A cysteine in a loop, one of two at the binding site, is the landmark of this target, an Fe-S cluster protein (or possibly one domain of it) from an unclassified Novosphingobium. All structures and effects on binding described here are computed rather than measured.

Target sequence: MLAAAMELTKYPWNEAYGLKGTARSRSCGSAIEICLSLDVDGNVSAIGLKPHACAVGQAAASIFAQGVVGLNRDQLRNARQSLATWLADGGFTPDWPGMALLEPAQKYPARHSAILLAWDAALDALSK

Starting minibinder, 63 residues: RSKKEIKEILFKQYLRILIYTLKDFLKMLDKYAKGEESEETLDAAEKELSEVIKEFKEFLAQQ

This is the structural model for those sequences.
């Protein structure tokens, strides 16, 4: 988990990434800012993040960043839905690379909003 | 990037993780004291903070 959070140093904020989004958890006060760029086909080509979250939230943001390049808006929307369903009900861990690192946190509802922040911030960026 | 710049980047990231994890623990402790959160959630937040402190101490010892 901590190793994943340390990987966030690979995704620094970059003003050249023109699509900006945010998400905030009302239950725990965690937040994330994200900037994206898209390629000509509408797929994510680059990402920068500023998470304001605990170690679990930062690990989740890193896992998001490592899996998002090459995906379009519909794929992200579907992935967010699968993640929310898994957090609520358990069952099959989503197919997102590295998601297994978050399995221990699924048991703690207080962590769920922090885990979702990066997906929500990216969808916010793409809505503009 | 120089080795010094890389060490500074890593130090700043550890510090950010520590600060936000401590803030989260303190929020869970306040909720627990008010009867608004379970002991299991507080214990999980404390364990997370303890692991961050341990890893940061190990990082500093390697400098």
């Amino acid at each position: 988990m901590l190793a994943a959070a340390m990987e966030l140093t690979k995704y620094p904020w970059n003003e050249a990434y023109g699509l900006k989004g945010t998400a905030r958890s009302r239950s725990c006060g965690s937040a994330i800012e994200i900037c994206l760029s898209l390629d000509v086909d509408g797929n994510v080509s680059a990402i920068g993040l500023k998470p304001h979250a605990c170690a679990v939230g930062q690990a989740a943001a890193s896992i998001f960043a490592q899996g998002v390049v090459g995906l379009n808006r519909d794929q992200l929307r579907n992935a967010r839905q699968s993640l929310a369903t898994w957090l609520a009900d358990g069952g099959f861990t989503p197919d997102w690379p590295g998601m297994a690192l978050l399995e221990p946190a699924q048991k703690y509802p207080a962590r769920h909003s922090a885990i979702l922040l990066a997906w929500d911030a990216a969808l916010d960026a793409l809505s503009k | 990037r120089s080795k010094k710049e890389i060490k500074e980047i890593l130090f700043k990231q550890y510090l950010r993780i520590l600060i936000y994890t401590l803030k989260d623990f303190l929020k869970m402790l306040d909720k627990y004291a008010k009867g608004e959160e379970s002991e299991e959630t507080l214990d999980a937040a404390e364990k997370e903070l303890s692991e961050v402190i341990k890893e940061f101490k190990e990082f500093l010892a390697q400098q």

The binder's first helix runs from target M6 and T9, past C54, to S27 and C28. Its second helix lies against target Y108, R111 and L2. Each variant carries mutations in the binder and is compared with the baseline, the best design so far. Mutations are carried forward only when their variant becomes the baseline.

What does Q13->L/Y14->H/K31->E/E37->R do to the starting design?

Predicted affinity falls sharply, and no reliable pose emerges. In the first helix, Q13 hydrogen-bonds to target Q58 and the backbone of A5, Y14 rests on target M6, and K31 bonds to the backbone of target S27. Leucine cannot make glutamine's side-chain hydrogen bonds, which is one possible cause among several.

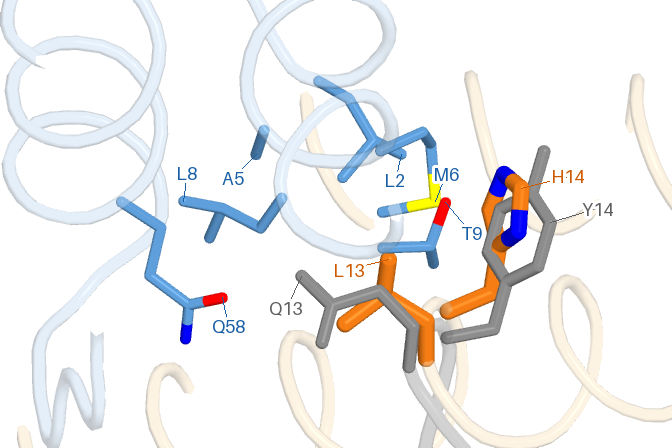
Q13->L and Y14->H are shown near target A5, M6, T9 and Q58, with old side chains gray, new ones orange and target residues blue. In every panel, a dashed line is a polar contact in that particular model; the text counts only contacts that most of the models share.

How does Y20->R/A44->E, with one mutation in each helix, compare?

It too brings a large fall in predicted affinity. Y20 lies against target H52 and A53 and hydrogen-bonds to the histidine, while A44 touches target Y108. A long, positive side chain may fit poorly at position 20, but the variant's placement is too uncertain to show this.

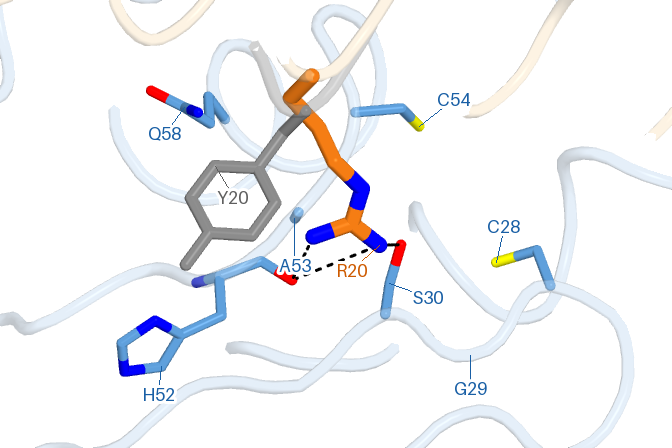
Y20->R appears beside target H52, A53 and C54.

What follows from E40->F/K47->A in the second helix?

Predicted affinity rises, and this variant becomes the baseline. E40 only grazes target Y108, whereas phenylalanine packs against it, plausibly because a nonpolar ring suits the tyrosine better than a carboxylate does. Binder E48 also gains contact with target C54. Position 47 has no lasting target contact before or after, so F40 is the likelier contributor, though it is not tested alone.

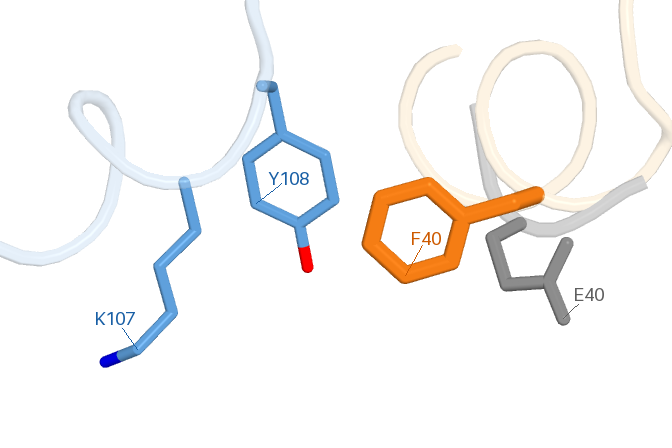
E40->F is shown with target K107 and Y108.

How does Y20->G/D24->F/F40->L/T41->E fare, with both helices changed?

Predicted affinity rises again, and all four mutations enter the baseline. D24 touches target C54 and forms a salt bridge with R111; F24 trades that bridge for packing across target C28, C54, A110 and R111. Cysteine, alanine and the hydrocarbon stem of arginine can all suit an aromatic ring.

L40 keeps the contact with target Y108. E41 lies against target Y108 and A110 and bonds to the backbone of A110, which threonine only brushes. G20 gives up tyrosine's contacts with target H52. Elsewhere, binder R16 exchanges a hydrogen bond to target P51 for one to Q58, T21 loses contact with target C54, and K27 loses its bond to target C28. The gains appear to outweigh these losses, but no single mutation can claim the credit.

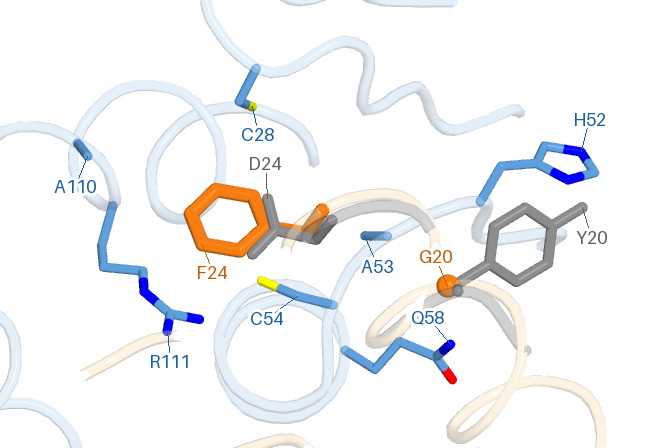
D24->F and Y20->G sit among target C28, H52, C54, A110 and R111.

What happens with F24->D/E37->Y?

The result is a steep fall in predicted affinity. Aspartate restores the salt bridge to target R111 but loses the packing on C28 and A110, and binder R16 loses its bond to target Q58. Y37, in the binder's loop, gains contacts with target S27 and A110. This suggests that the ring at position 24 is worth more than the charge pair, although Y37 may carry a cost of its own.

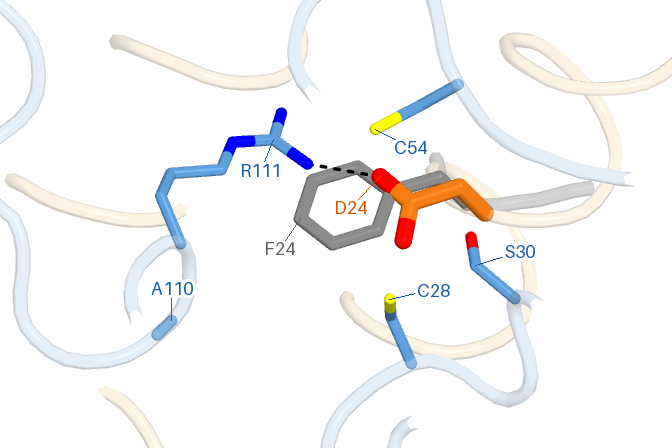
F24->D is drawn with target C28, C54, A110 and R111.

Where does L10->K/I17->E/L40->I/E48->L leave the design?

Predicted affinity falls far below the baseline, with no dependable pose. I17 nestles among target L2, A5, M6 and A55, a nonpolar patch where burying a charge is probably costly. Leucine at position 48 also cannot reproduce E48's salt bridge to target R111 or its hydrogen bond to the V56 backbone.

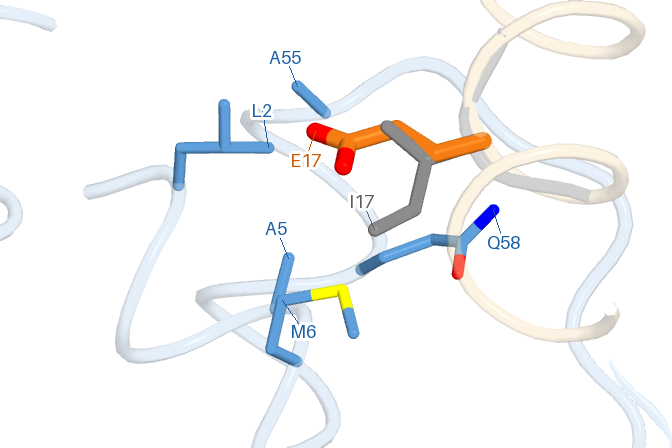
I17->E, overlaid on the baseline pose, is shown with target L2, A5, M6 and A55.

What is the effect of R16->K/K27->R in the first helix?

Predicted affinity holds about level, and the baseline stays. K16 loses arginine's packing on target P51 but keeps the backbone hydrogen bond to Q58. R27 still touches target C28 and adds a bond to its backbone. Both positions remain positive, and the small loss and gain may cancel.

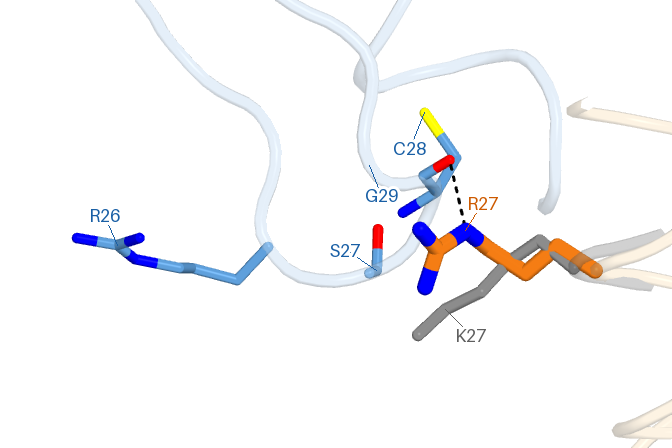
K27->R lies beside target R26, S27, C28 and G29.

How does the design respond to E41->V/A44->W/A45->D/V52->M in the second helix?

Its predicted affinity falls heavily, and its position on the target becomes uncertain. Valine cannot supply E41's hydrogen bond to the backbone of target A110, and tryptophan may crowd target Y108 where alanine fits. Binder A45 and V52 hardly reach the target, so their contacts say little.

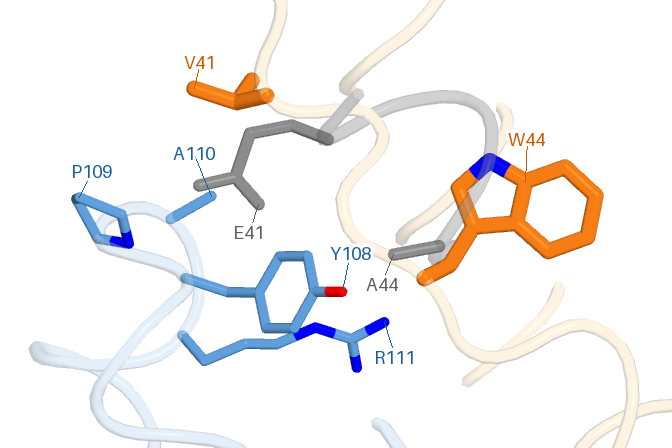
E41->V and A44->W are overlaid on the baseline pose near target Y108, A110 and R111.

What comes of I17->L/F24->H/L40->E/E55->V?

A large fall in predicted affinity follows, without a trustworthy pose. Histidine is smaller and more polar than the F24 ring against the target cysteines, and glutamate puts a charge where L40 meets target Y108. Even leucine could fit the patch around target M6 differently from I17. The individual costs cannot be separated.

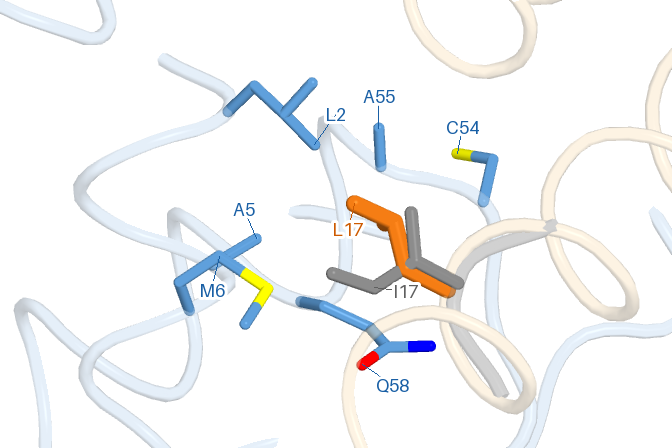
I17->L is placed on the baseline pose among target L2, A5, M6 and A55.

How does I9->L/Q13->H/E41->Y/A45->K compare with the baseline?

Predicted affinity falls a long way, and the new contacts cannot be assigned. In the baseline, I9 rests on target T9, Q13 bonds to target A5 and Q58, and E41 bonds to target A110. Histidine and tyrosine can form hydrogen bonds, but perhaps not with the same geometry. K45 may also be repelled by nearby target R111.

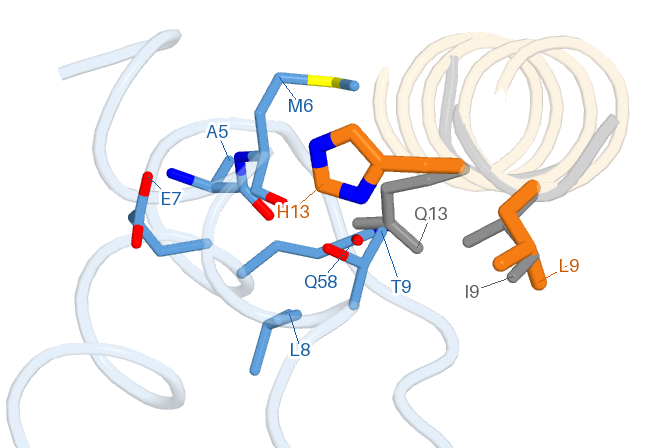
Q13->H and I9->L are set on the baseline pose beside target A5, M6, T9 and Q58.

What does Y14->F/R16->Y/K27->Y/E51->R change?

Predicted affinity falls sharply. F14 still meets target M6, and Y27 gains contacts with target S27, but Y16 loses the packing on target P51. Unchanged binder residues lose contacts too: I17 with target L2, K31 with target S27 and E48 with target V56. New contacts to target A110 and R111 apparently do not make up for these scattered losses.

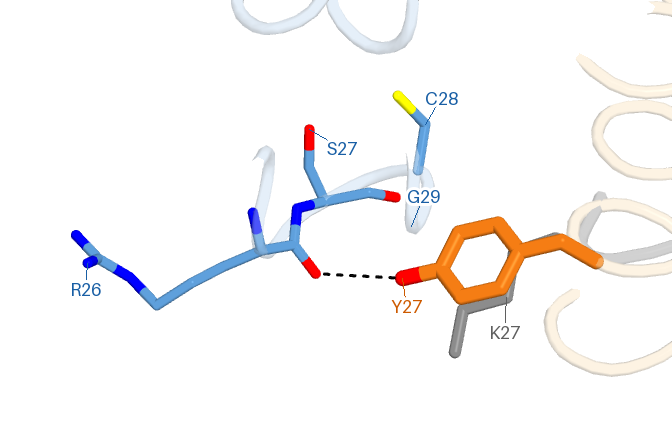
K27->Y appears next to target S27 and C28.

What is the outcome of L10->M/A44->E?

Predicted affinity is essentially unchanged, so neither mutation is kept. Methionine rests on target M6 as leucine does. E44 retains the contact with target Y108 and adds a salt bridge to R111, without an evident net benefit. Its acceptance here points to Y20->R as the likelier problem in the earlier pairing, although the baseline has changed since.

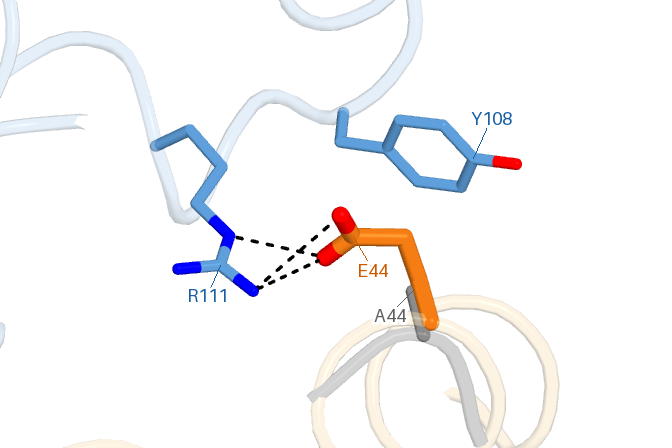
A44->E is shown with target Y108 and R111.

How does R16->N/E41->L/E51->I/E55->D turn out?

The fall in predicted affinity is large, and the binder has no well-defined placement. Leucine removes the carboxylate with which E41 can bond to target A110. The shorter N16 and D55 may also fail to reach target P51 and L2, which their predecessors touch.

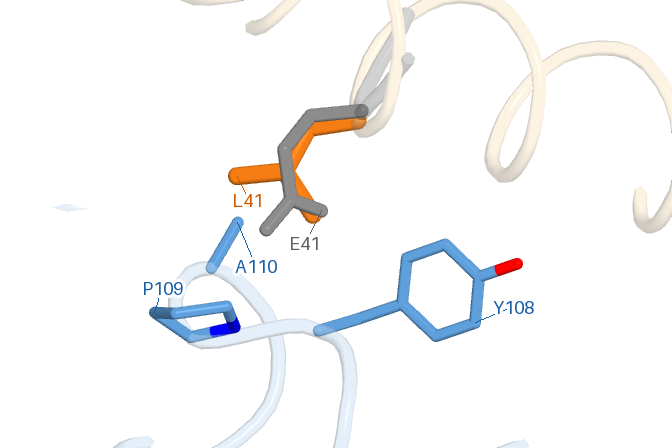
E41->L is superimposed on the baseline pose by target Y108, P109 and A110.

Which way, if any, does F24->E/E48->Y move the prediction?

Predicted affinity falls steeply, and the pose is unreliable. Position 24 again carries an acid in place of the ring that covers target C28 and C54. Tyrosine at position 48 is bulky and cannot form E48's salt bridge with target R111. Either could be responsible, and shifting the negative charge to position 24 does not appear to compensate.

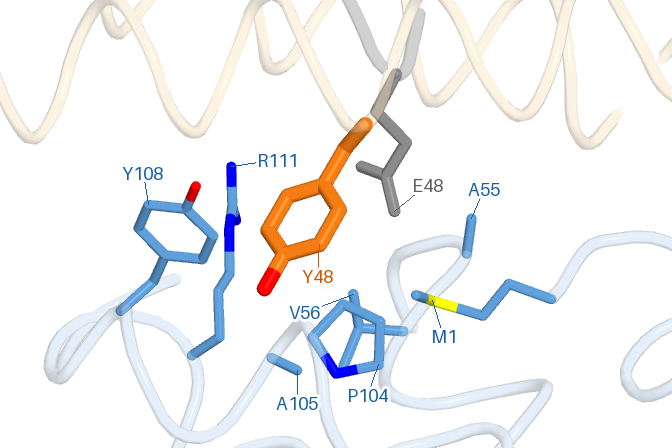
E48->Y is drawn near target A55, V56, Y108 and R111.

What results from G20->K/L40->E?

This pair gives a large fall in predicted affinity and no credible pose. G20 sits just within reach of target A53 and C54, and L40 packs against target Y108. Both mutations echo earlier setbacks, with a positive residue at 20 and glutamate at 40, but neither is isolated.

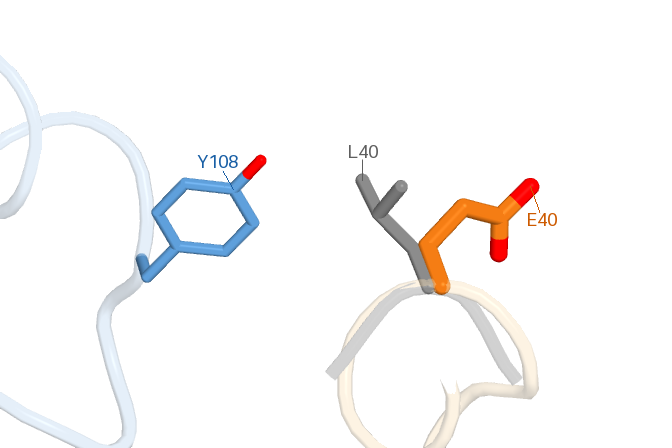
L40->E is laid onto the baseline pose next to target Y108.

How does the binder fare with Q13->L/I17->T/E37->I/E41->R?

Predicted affinity falls far, leaving the binding geometry unresolved. L13 lacks the amide that links Q13 to target A5 and Q58, and T17 offers less nonpolar surface to the patch around target M6. R41 reverses a charge beside target A110, close to the positive R111. Any of these could contribute.

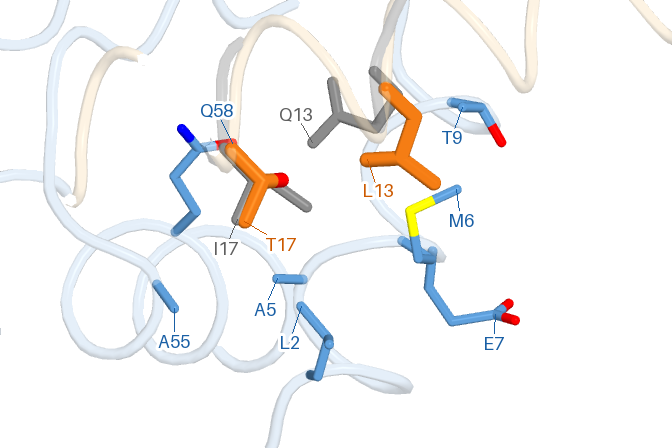
I17->T and Q13->L are overlaid on the baseline pose with target L2, A5, M6 and Q58.

What does the prediction make of I9->K/I17->V/F24->Y/E51->R?

There is a large fall in predicted affinity, and the binder shifts to a different pose. None of the mutated residues holds a lasting target contact there, so the packing of I9, I17 and F24 is gone. Valine removes just one carbon and tyrosine adds just a hydroxyl, which could indicate a tight fit, but the charge introduced near target T9 might matter as well.

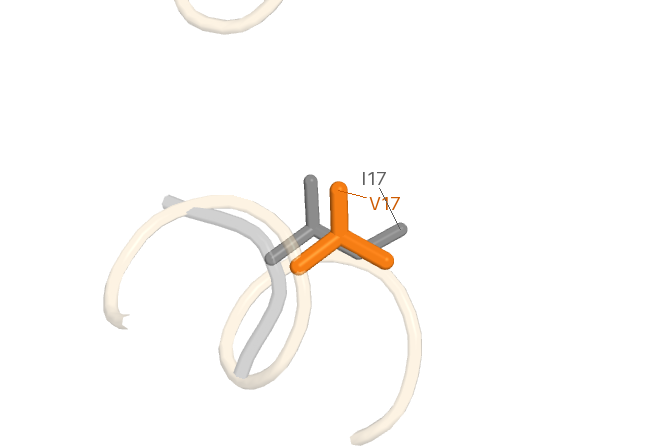
I17->V is shown with the old binder laid onto the new pose and no target residue near enough to draw.

What is the effect of T21->I/K27->Y/K31->L/E41->Y?

Predicted affinity falls greatly, and no pose can be trusted. Binder T21, K31 and E41 hydrogen-bond to the target backbone at A55, S27 and A110, respectively. Isoleucine and leucine side chains cannot make such bonds, and tyrosine has a different reach, so lost polar anchoring is a reasonable explanation.

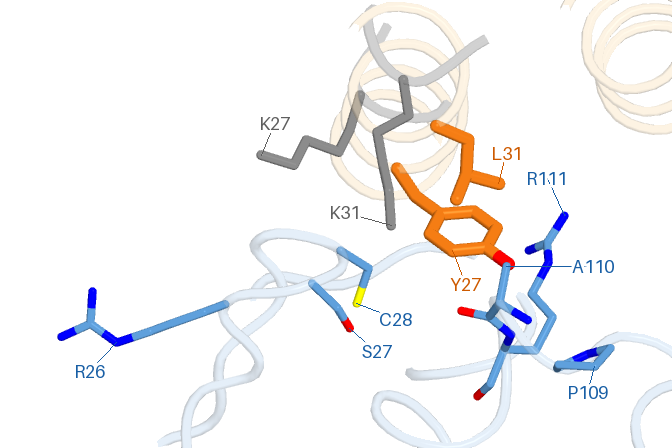
K27->Y and K31->L are placed on the baseline pose near target R26, S27 and C28.

How does Y14->F/E37->K/L40->A/E55->Q compare?

Predicted affinity falls by a wide margin. F14 and Q55 keep their contacts with target M6 and L2, and K37 stays peripheral, but A40 scarcely reaches target Y108. Binder E41 also stops packing against target Y108 and A110, and K31 loses its bond to target S27, although M28 gains contact with target A110. Thinner packing around the target tyrosine is a plausible cause, but Y14->F, present in another large fall, cannot be cleared.

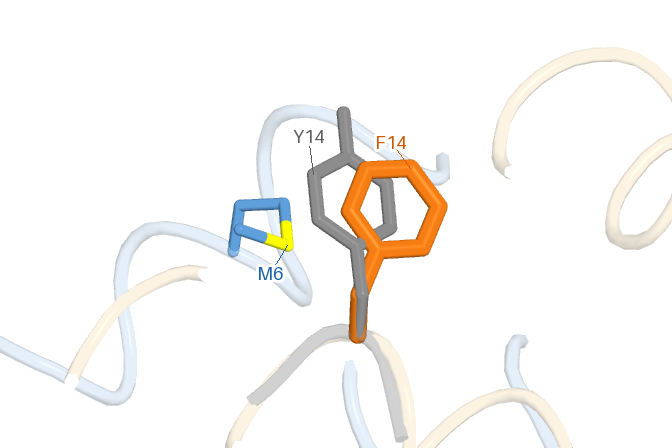
Y14->F is shown against target M6.

The best design overall comes from the Y20->G/D24->F/F40->L/T41->E variant. Relative to the start it carries Y20->G/D24->F/E40->L/T41->E/K47->A, with far higher predicted affinity and a confidently modelled interface.

Final sequence: RSKKEIKEILFKQYLRILIGTLKFFLKMLDKYAKGEESELELDAAEAELSEVIKEFKEFLAQQ

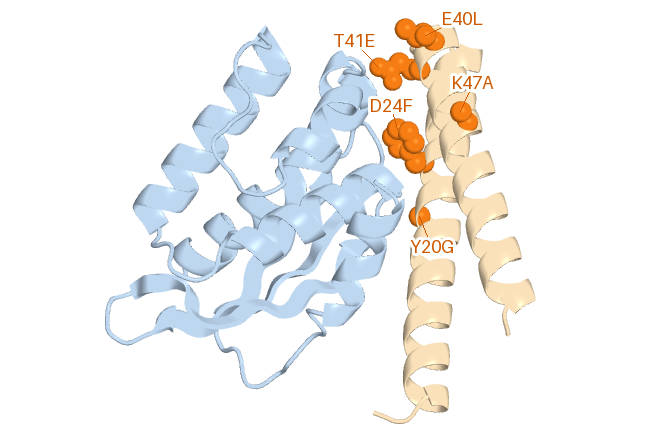
The whole final complex shows the target in pale blue and the binder in pale orange, with side chains that differ from the start as orange spheres.

Against this target, the predictions favor nonpolar packing in three places: phenylalanine at binder position 24 against target C28, C54, A110 and R111; isoleucine at 17 among target L2, A5, M6 and A55; and a substantial hydrophobic residue at 40, leucine or phenylalanine, against target Y108. Binder I9, L10, Y14 and E55 extend the contact along the target's N-terminal helix.

Around that packing, they favor polar side chains that reach the target backbone: binder Q13 to target A5, T21 to A55, K31 to S27, E41 to A110 and E48 to V56. E48 also pairs with the charge of target R111. Glycine serves at binder position 20, and there appears to be room for exchanging lysine and arginine at 16 and 27, or for methionine at 10 with glutamate at 44.

The predictions disfavor variants that put acids at binder positions 17, 24 or 40, place a positive charge at 20, shrink 40 to alanine, or replace the backbone-binding residues with nonpolar ones. Because every variant combines mutations, these preferences are inferences, firmest where several variants agree.